Scientist: The binder covers a largely helical surface of a DUF892 family protein from the Terrabacteria group, where nonpolar patches lie among polar side chains.

Target: MSTTFNTLEEKFLGQLPLVYFSEQQFAEALGKMSANATDPMLKSGLQKHLEETKQHATNLETVFFKLGRKPETEKCPICLGLVASGETAMKSAGTDALRDASIVGSSVLVEHYEMAAYKGLVAQAEALGMTEIAGILKGNLQQEEQTAQRLENAAPMMMQKAA

Starting binder, an 82-residue minibinder: MPTRAELEAEERRLERVRAVVRAFLRTTRAQLRYYGARLADDPDDDQLRALVAALRPLARFYQRQVDRLEREIAEVRREKAA

Predicted structure:
Amino acid sequence: MSTTFNTLEEKFLGQLPLVYFSEQQFAEALGKMSANATDPMLKSGLQKHLEETKQHATNLETVFFKLGRKPETEKCPICLGLVASGETAMKSAGTDALRDASIVGSSVLVEHYEMAAYKGLVAQAEALGMTEIAGILKGNLQQEEQTAQRLENAAPMMMQKAA
Amino acid sequence: MPTRAELEAEERRLERVRAVVRAFLRTTRAQLRYYGARLADDPDDDQLRALVAALRPLARFYQRQVDRLEREIAEVRREKAA
């Protein structure tokens, strides 16, 4: 179900609590994935991105403060579905190697989801003339892009091990 | 110099990997169809839009892995025939 927004600013402001909620949920999911991952490089990369994701949440709090608002969350059914789906895939894996492959797949999906979300927010902030806020959001976006690339580079090895 | 038996084992291994990746691709394409239809019914849902936008590159990612595995399998088969 979507909410009706009458202005670009209302749309931008309405999305921030959903993205903030999502970063908190994805940080929790990264902790679980790191704990369940077997490959040391995958585990280390998930831990690194967990810390980046915590920083993304803090950066969003800064965005709220620059808008004169208190940080707030709004439950995002799409984000909750991604988290639940990733957890199911991880628990359904019958081998450590298949679990690692499933974690990589779920993580790549989440990263592209976040990239799409942040690209939208950056474009909206820029159109609204919020240059400093757009810069903060672009910083989060760039880290998601880097993480997506790292995961995609690691995936062939994880798939080979899963066979 | 790999033996014929080693090449046959490698071919079977690659075929198993391809099956795993094809399963991930099949699931991703089913998700894309389902959520794409939902987005068509609710085009202003930004989070649903982001999910559909994410499923496309994920499907391409798995397709690239399938394509690479098919090339590797073809290479092993050529080596077996030589």

Colleague: All the structures and binding effects here come from computer predictions, not laboratory measurements. The binder's first helix rests near target M159, while its second runs from target K11 past I78, Y113 and L109 to E152. Each candidate is compared with the baseline, the best design so far.

Scientist: Binder F24 touches target A101 and M159, and binder L51 touches target I78, L82 and Y113. Should F24L with L51A be avoided?

Colleague: Yes, predicted binding drops sharply. L24 has no lasting contact, and A51 only grazes its partners. Shrinking both probably leaves nonpolar patches uncovered.

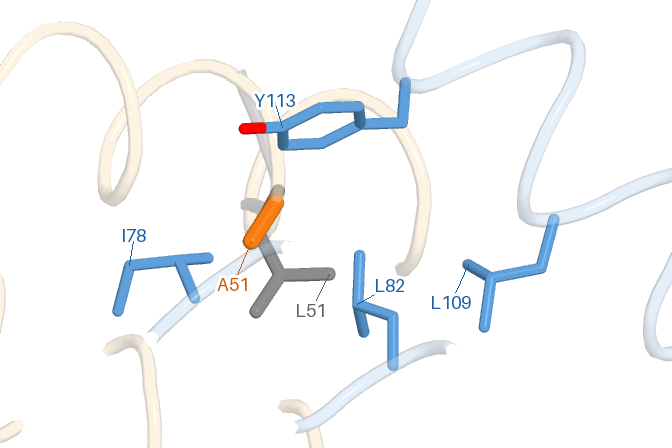
L51A beside target I78, L82, L109 and Y113, with the old side chain gray, the new one orange and target residues blue. The close-ups each come from a single predicted structure, whose polar contacts are dashed; the text goes by what most predictions agree on, which may be fewer bonds.

Scientist: V20, on the first helix, makes no stable target contact. How's binding affected by V20L?

Colleague: Positively, in the prediction. L20 reaches target M159 and A162, probably because leucine is longer. Binder A50 adds target A116, though binder R64 loses its salt bridge to E152. This becomes the baseline.

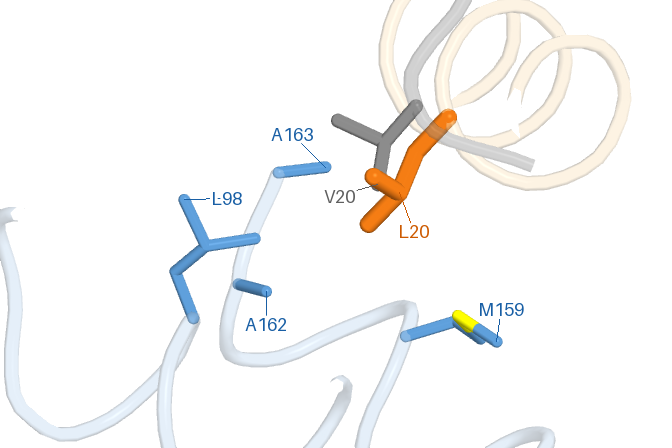
V20L near target L98, M159, A162 and A163.

Scientist: V17 meets target M159, Q160 and A163; A50 meets target Y113, A116 and A117. Would V17M with A50S bind weaker or stronger?

Colleague: Weaker, the prediction says. M17 keeps the same partners and binder L20 adds target L98, but S50 loses A116. A hydroxyl may suit that nonpolar patch poorly, though either swap could be responsible.

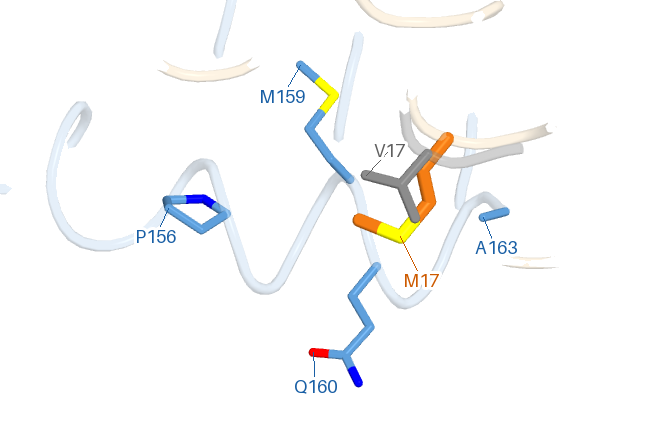
V17M near target P156, M159, Q160 and A163.

Scientist: R13 brushes target Q160, loop residue D42 brushes target M1 and S2, and A50 sits on its same patch. Are R13K, D42P and A50V together tolerated without loss of affinity?

Colleague: No, predicted affinity falls. K13 hydrogen-bonds to the Q160 backbone and touches target A163, P42 has no persistent contact, and V50 keeps alanine's partners. The contacts don't explain the loss.

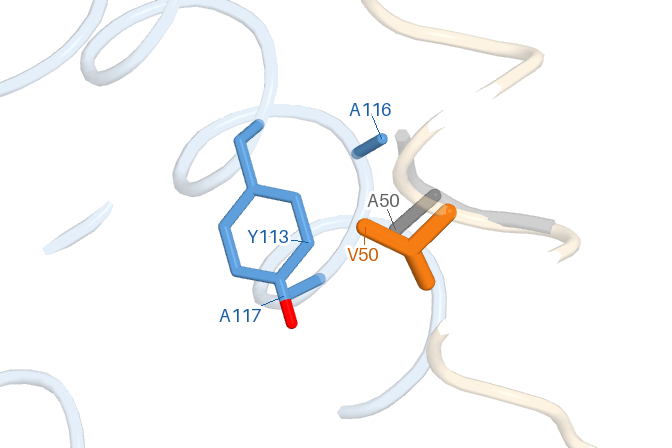
A50V beside target Y113, A116 and A117.

Scientist: F24 rests on target A101, S102 and M159. D46 forms a salt bridge with target K11 and touches Q15, while Y62 skims target G105 and M159. Could F24Y, D46S and Y62L give a tighter hold?

Colleague: No, the predicted hold is far looser, and the binder can't be placed reliably. Burying tyrosine's hydroxyl at 24 may be costly, but the swaps aren't separated.

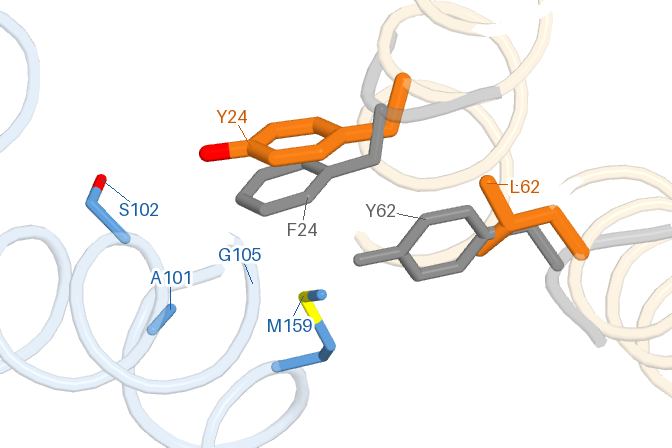
F24Y and Y62L, overlaid on the earlier design's pose, near target A101, S102, G105 and M159.

Scientist: Y34 has no regular target contact, F61 touches target E152 and A155, and Q65 grazes target P156 and M159. What would you expect from Y34H, F61L and Q65Y?

Colleague: Expect stronger binding, probably. Y65 lies against P156 and M159, hydrogen-bonding to the P156 backbone and to target Q160. H34 stays uninvolved, L61 keeps only E152, and binder Q47 gains a hydrogen bond to target Q15. Tyrosine's ring and hydroxyl plausibly suit that mixed surface, though its share isn't isolated. All three enter the baseline.

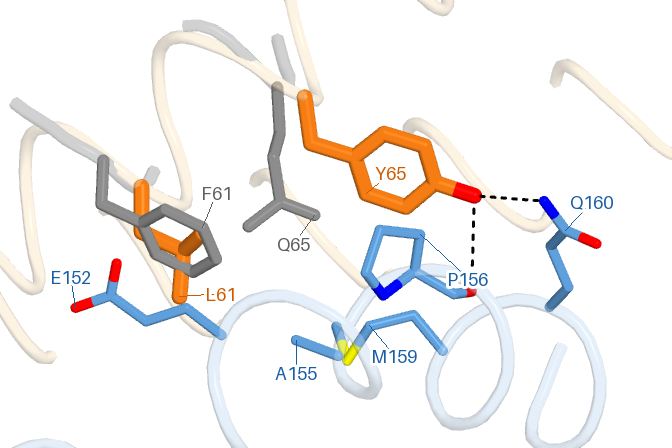
Q65Y and F61L near target E152, A155, P156, M159 and Q160.

Scientist: F24 now contacts target L98, A101, S102 and M159, and L48 contacts target I78. Should F24N with L48D be avoided?

Colleague: Yes, predicted binding falls steeply, and no convincing complex emerges. Both swaps put polar groups against largely nonpolar surface, probably shedding water for little return.

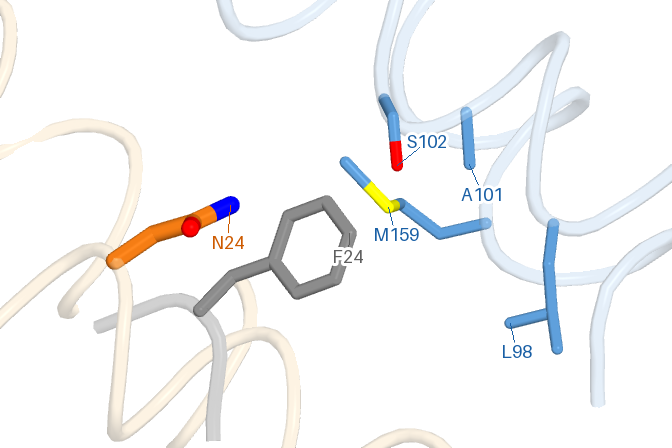
F24N near target L98, A101, S102 and M159.

Scientist: R13 skims target Q160, L51 covers target I78, L82 and Y113, and P57 touches target H112. How do R13L, L51I and P57S affect binding?

Colleague: Hardly at all, as modelled, so the baseline stays. L13 loses contact, I51 adds target L109, and S57 hydrogen-bonds to H112, while binder Y65 loses its bond to Q160. Isoleucine likely preserves the nonpolar bulk at 51.

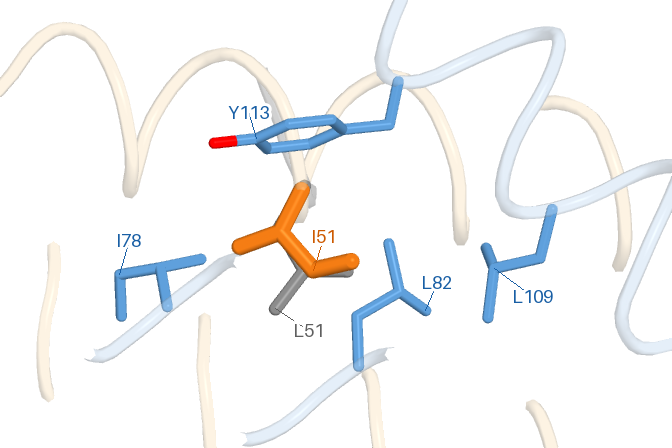
L51I beside target I78, L82, L109 and Y113.

Scientist: V17 touches target Q160 and A163, and L55 touches target L109. Would V17F with L55I bind weaker or stronger?

Colleague: Weaker, most likely, going by the prediction. I55 keeps L109. F17 meets target P156, M159 and Q160, and binder Y65 loses both hydrogen bonds, suggesting that the rings compete for space.

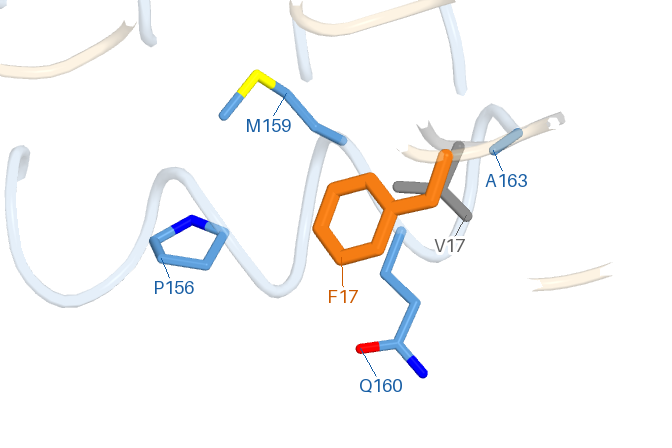
V17F near target P156, M159, Q160 and A163.

Scientist: Is L55I alone, where leucine meets target L109, tolerated without loss of affinity?

Colleague: Yes, predicted affinity is about unchanged, and the baseline stands. The similarly nonpolar I55 still touches L109, although binder L58 no longer does. That points to V17F as the previous candidate's problem.

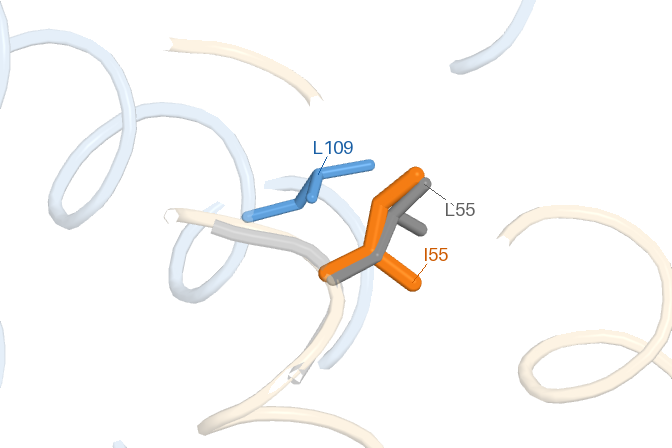
L55I beside target L109.

Scientist: P57 leans on target H112, and L61 on target E152. Could P57L with L61H tighten the hold?

Colleague: No, the computed hold is looser. Both keep their partners, and H61 hydrogen-bonds to E152. But binder Q47 and Y65 lose their bonds to target Q15 and Q160, perhaps outweighing that gain.

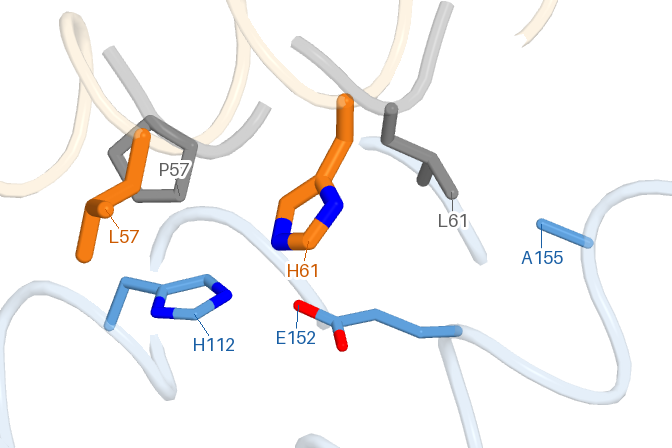
L61H and P57L near target H112, E152 and A155.

Scientist: With L55 on target L109 and P57 on target H112, what would you expect from L55Y and P57A?

Colleague: Expect stronger binding. Both retain their partners, while binder A54, L58 and L61 gain target L109, G105 and V108, respectively. Replacing a mid-helix proline may let the helix settle closer, though tyrosine could contribute too. Both join the baseline.

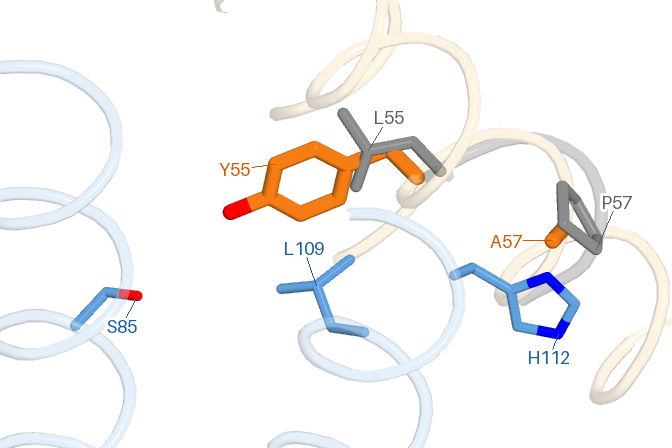
L55Y and P57A near target S85, L109 and H112.

Scientist: F24 sits among target L98, A101, S102 and M159; A54 sits against target L109, H112 and Y113. Should F24Y with A54P be avoided?

Colleague: Yes, modelled binding drops greatly, leaving no dependable arrangement. Proline may distort the helix where it meets the target, and the hydroxyl at 24 is again suspect.

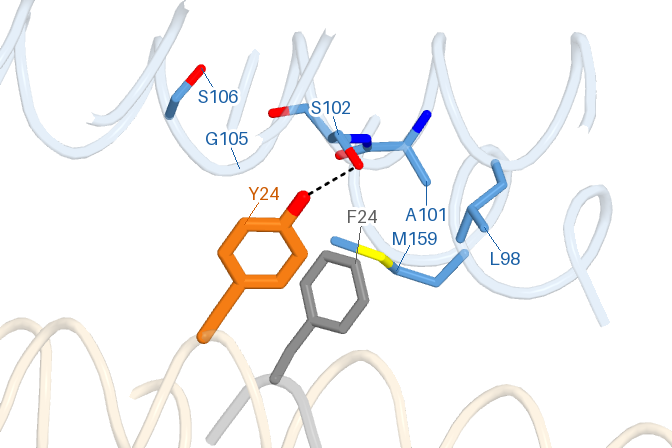
F24Y among target L98, A101, S102, G105, S106 and M159.

Scientist: V17 contacts target Q160 and A163, A57 contacts target H112, and L61 contacts target V108 and E152. How do V17M, A57G and L61I affect binding?

Colleague: Negatively, by prediction. M17 keeps its partners, G57 scarcely reaches H112, I61 trades V108 for H112, and binder Y65 loses its Q160 bond. Glycine may loosen the helix, or methionine may crowd Y65.

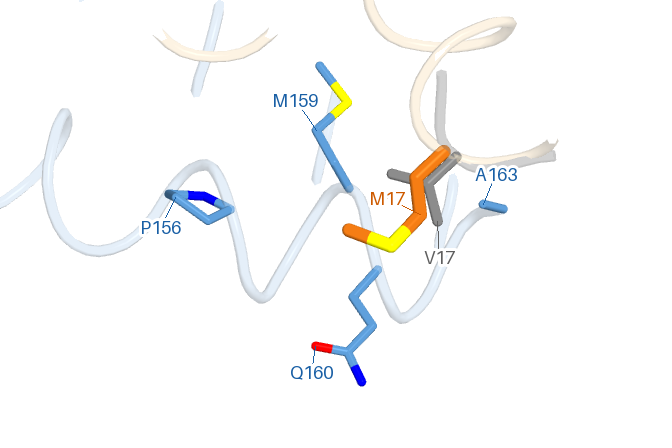
V17M beside target P156, M159, Q160 and A163.

Scientist: F24 occupies its pocket by target M159, A50 touches target Y113, and A54 touches target L109, H112 and Y113. Would F24N, A50W and A54V bind weaker or stronger?

Colleague: Far weaker, in the prediction, with no trustworthy placement. Asparagine gives up the ring, and larger residues at 50 and 54 may push the helix away.

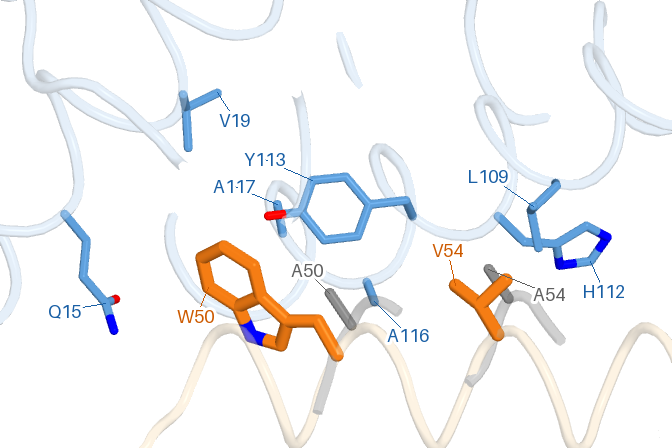
A50W and A54V near target Q15, V19, L109, H112, Y113, A116 and A117.

Scientist: D46 pairs with the charge on target K11 and touches Q15. Is D46H tolerated without loss of affinity?

Colleague: Yes, computed affinity is about the same, so the baseline holds. H46 rests against both residues without the salt bridge, which suggests that the charge is dispensable.

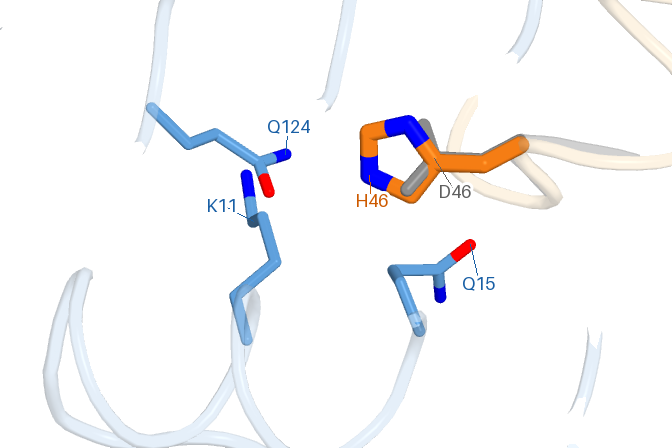
D46H near target K11, Q15 and Q124.

Scientist: Q47 hydrogen-bonds to target Q15 and touches L18, C76 and I78. With F24 in its pocket and A50 on target Y113, could F24M, Q47F and A50L tighten the hold?

Colleague: No, a looser hold is predicted. F47 adds target V19 but forfeits the hydrogen bond, and L50 adds target A116 and A117. M24 retains only M159, and binder L51 loses Y113. The added bulk apparently can't make up for those losses.

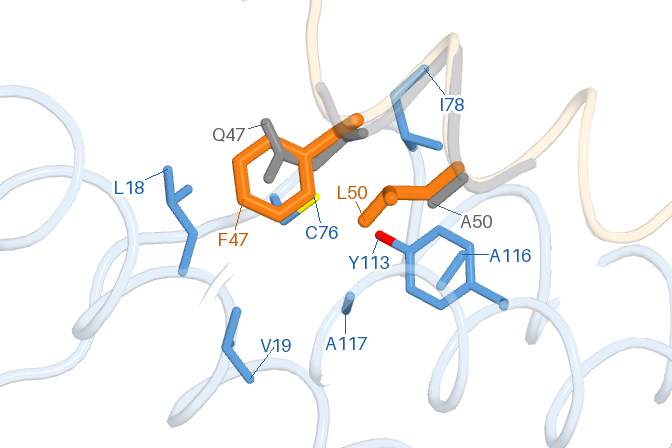
Q47F and A50L near target L18, V19, C76, I78, Y113, A116 and A117.

Scientist: L20 touches target M159, A162 and A163, Q47 bonds to target Q15, and Y65 covers target P156 and M159 while bonding to P156 and Q160. What would you expect from L20V, Q47E and Y65R?

Colleague: Expect much weaker binding, with no credible binding position. Shortening 20 and removing the ring at 65 probably uncover M159, while E47 brings a charge beside nonpolar residues.

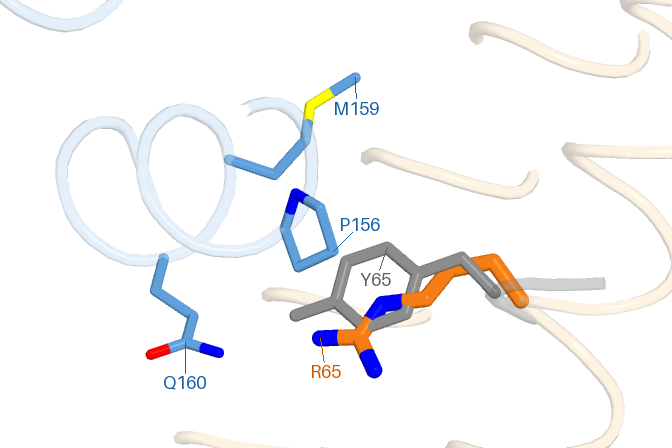
Y65R, overlaid on the earlier design's pose, near target P156, M159 and Q160.

Scientist: Which design is best overall?

Colleague: The one carrying V20L, Y34H, L55Y, P57A, F61L and Q65Y. It is predicted to bind far better than the start, with a confidently modelled interface.

Final binder: MPTRAELEAEERRLERVRALVRAFLRTTRAQLRHYGARLADDPDDDQLRALVAAYRALARLYQRYVDRLEREIAEVRREKAA

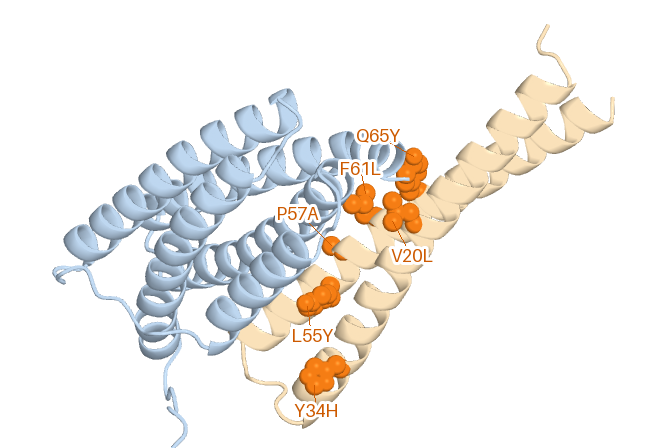
The final complex, with the target pale blue, the binder pale orange and side chains that differ from the start as orange spheres.

Scientist: So what does this target want from a binder?

Colleague: The predictions favor surrounding target M159 with binder L20, V21, F24 and Y65, whose tyrosine also offers hydrogen bonds. Every candidate replacing F24 fares worse, although each carries other swaps. Along the second helix, they favor leucine or isoleucine at 51 against target I78, L82 and Y113, and Y55, L58 and L61 over target V108 and L109. Alanines suit the close approaches at 50, 54 and 57, and glutamine at 47 can bond to target Q15, while 46 accepts aspartate or histidine. The likely things to avoid are bulk at 17, proline or glycine within the contacting helix, and polar groups against the nonpolar patches.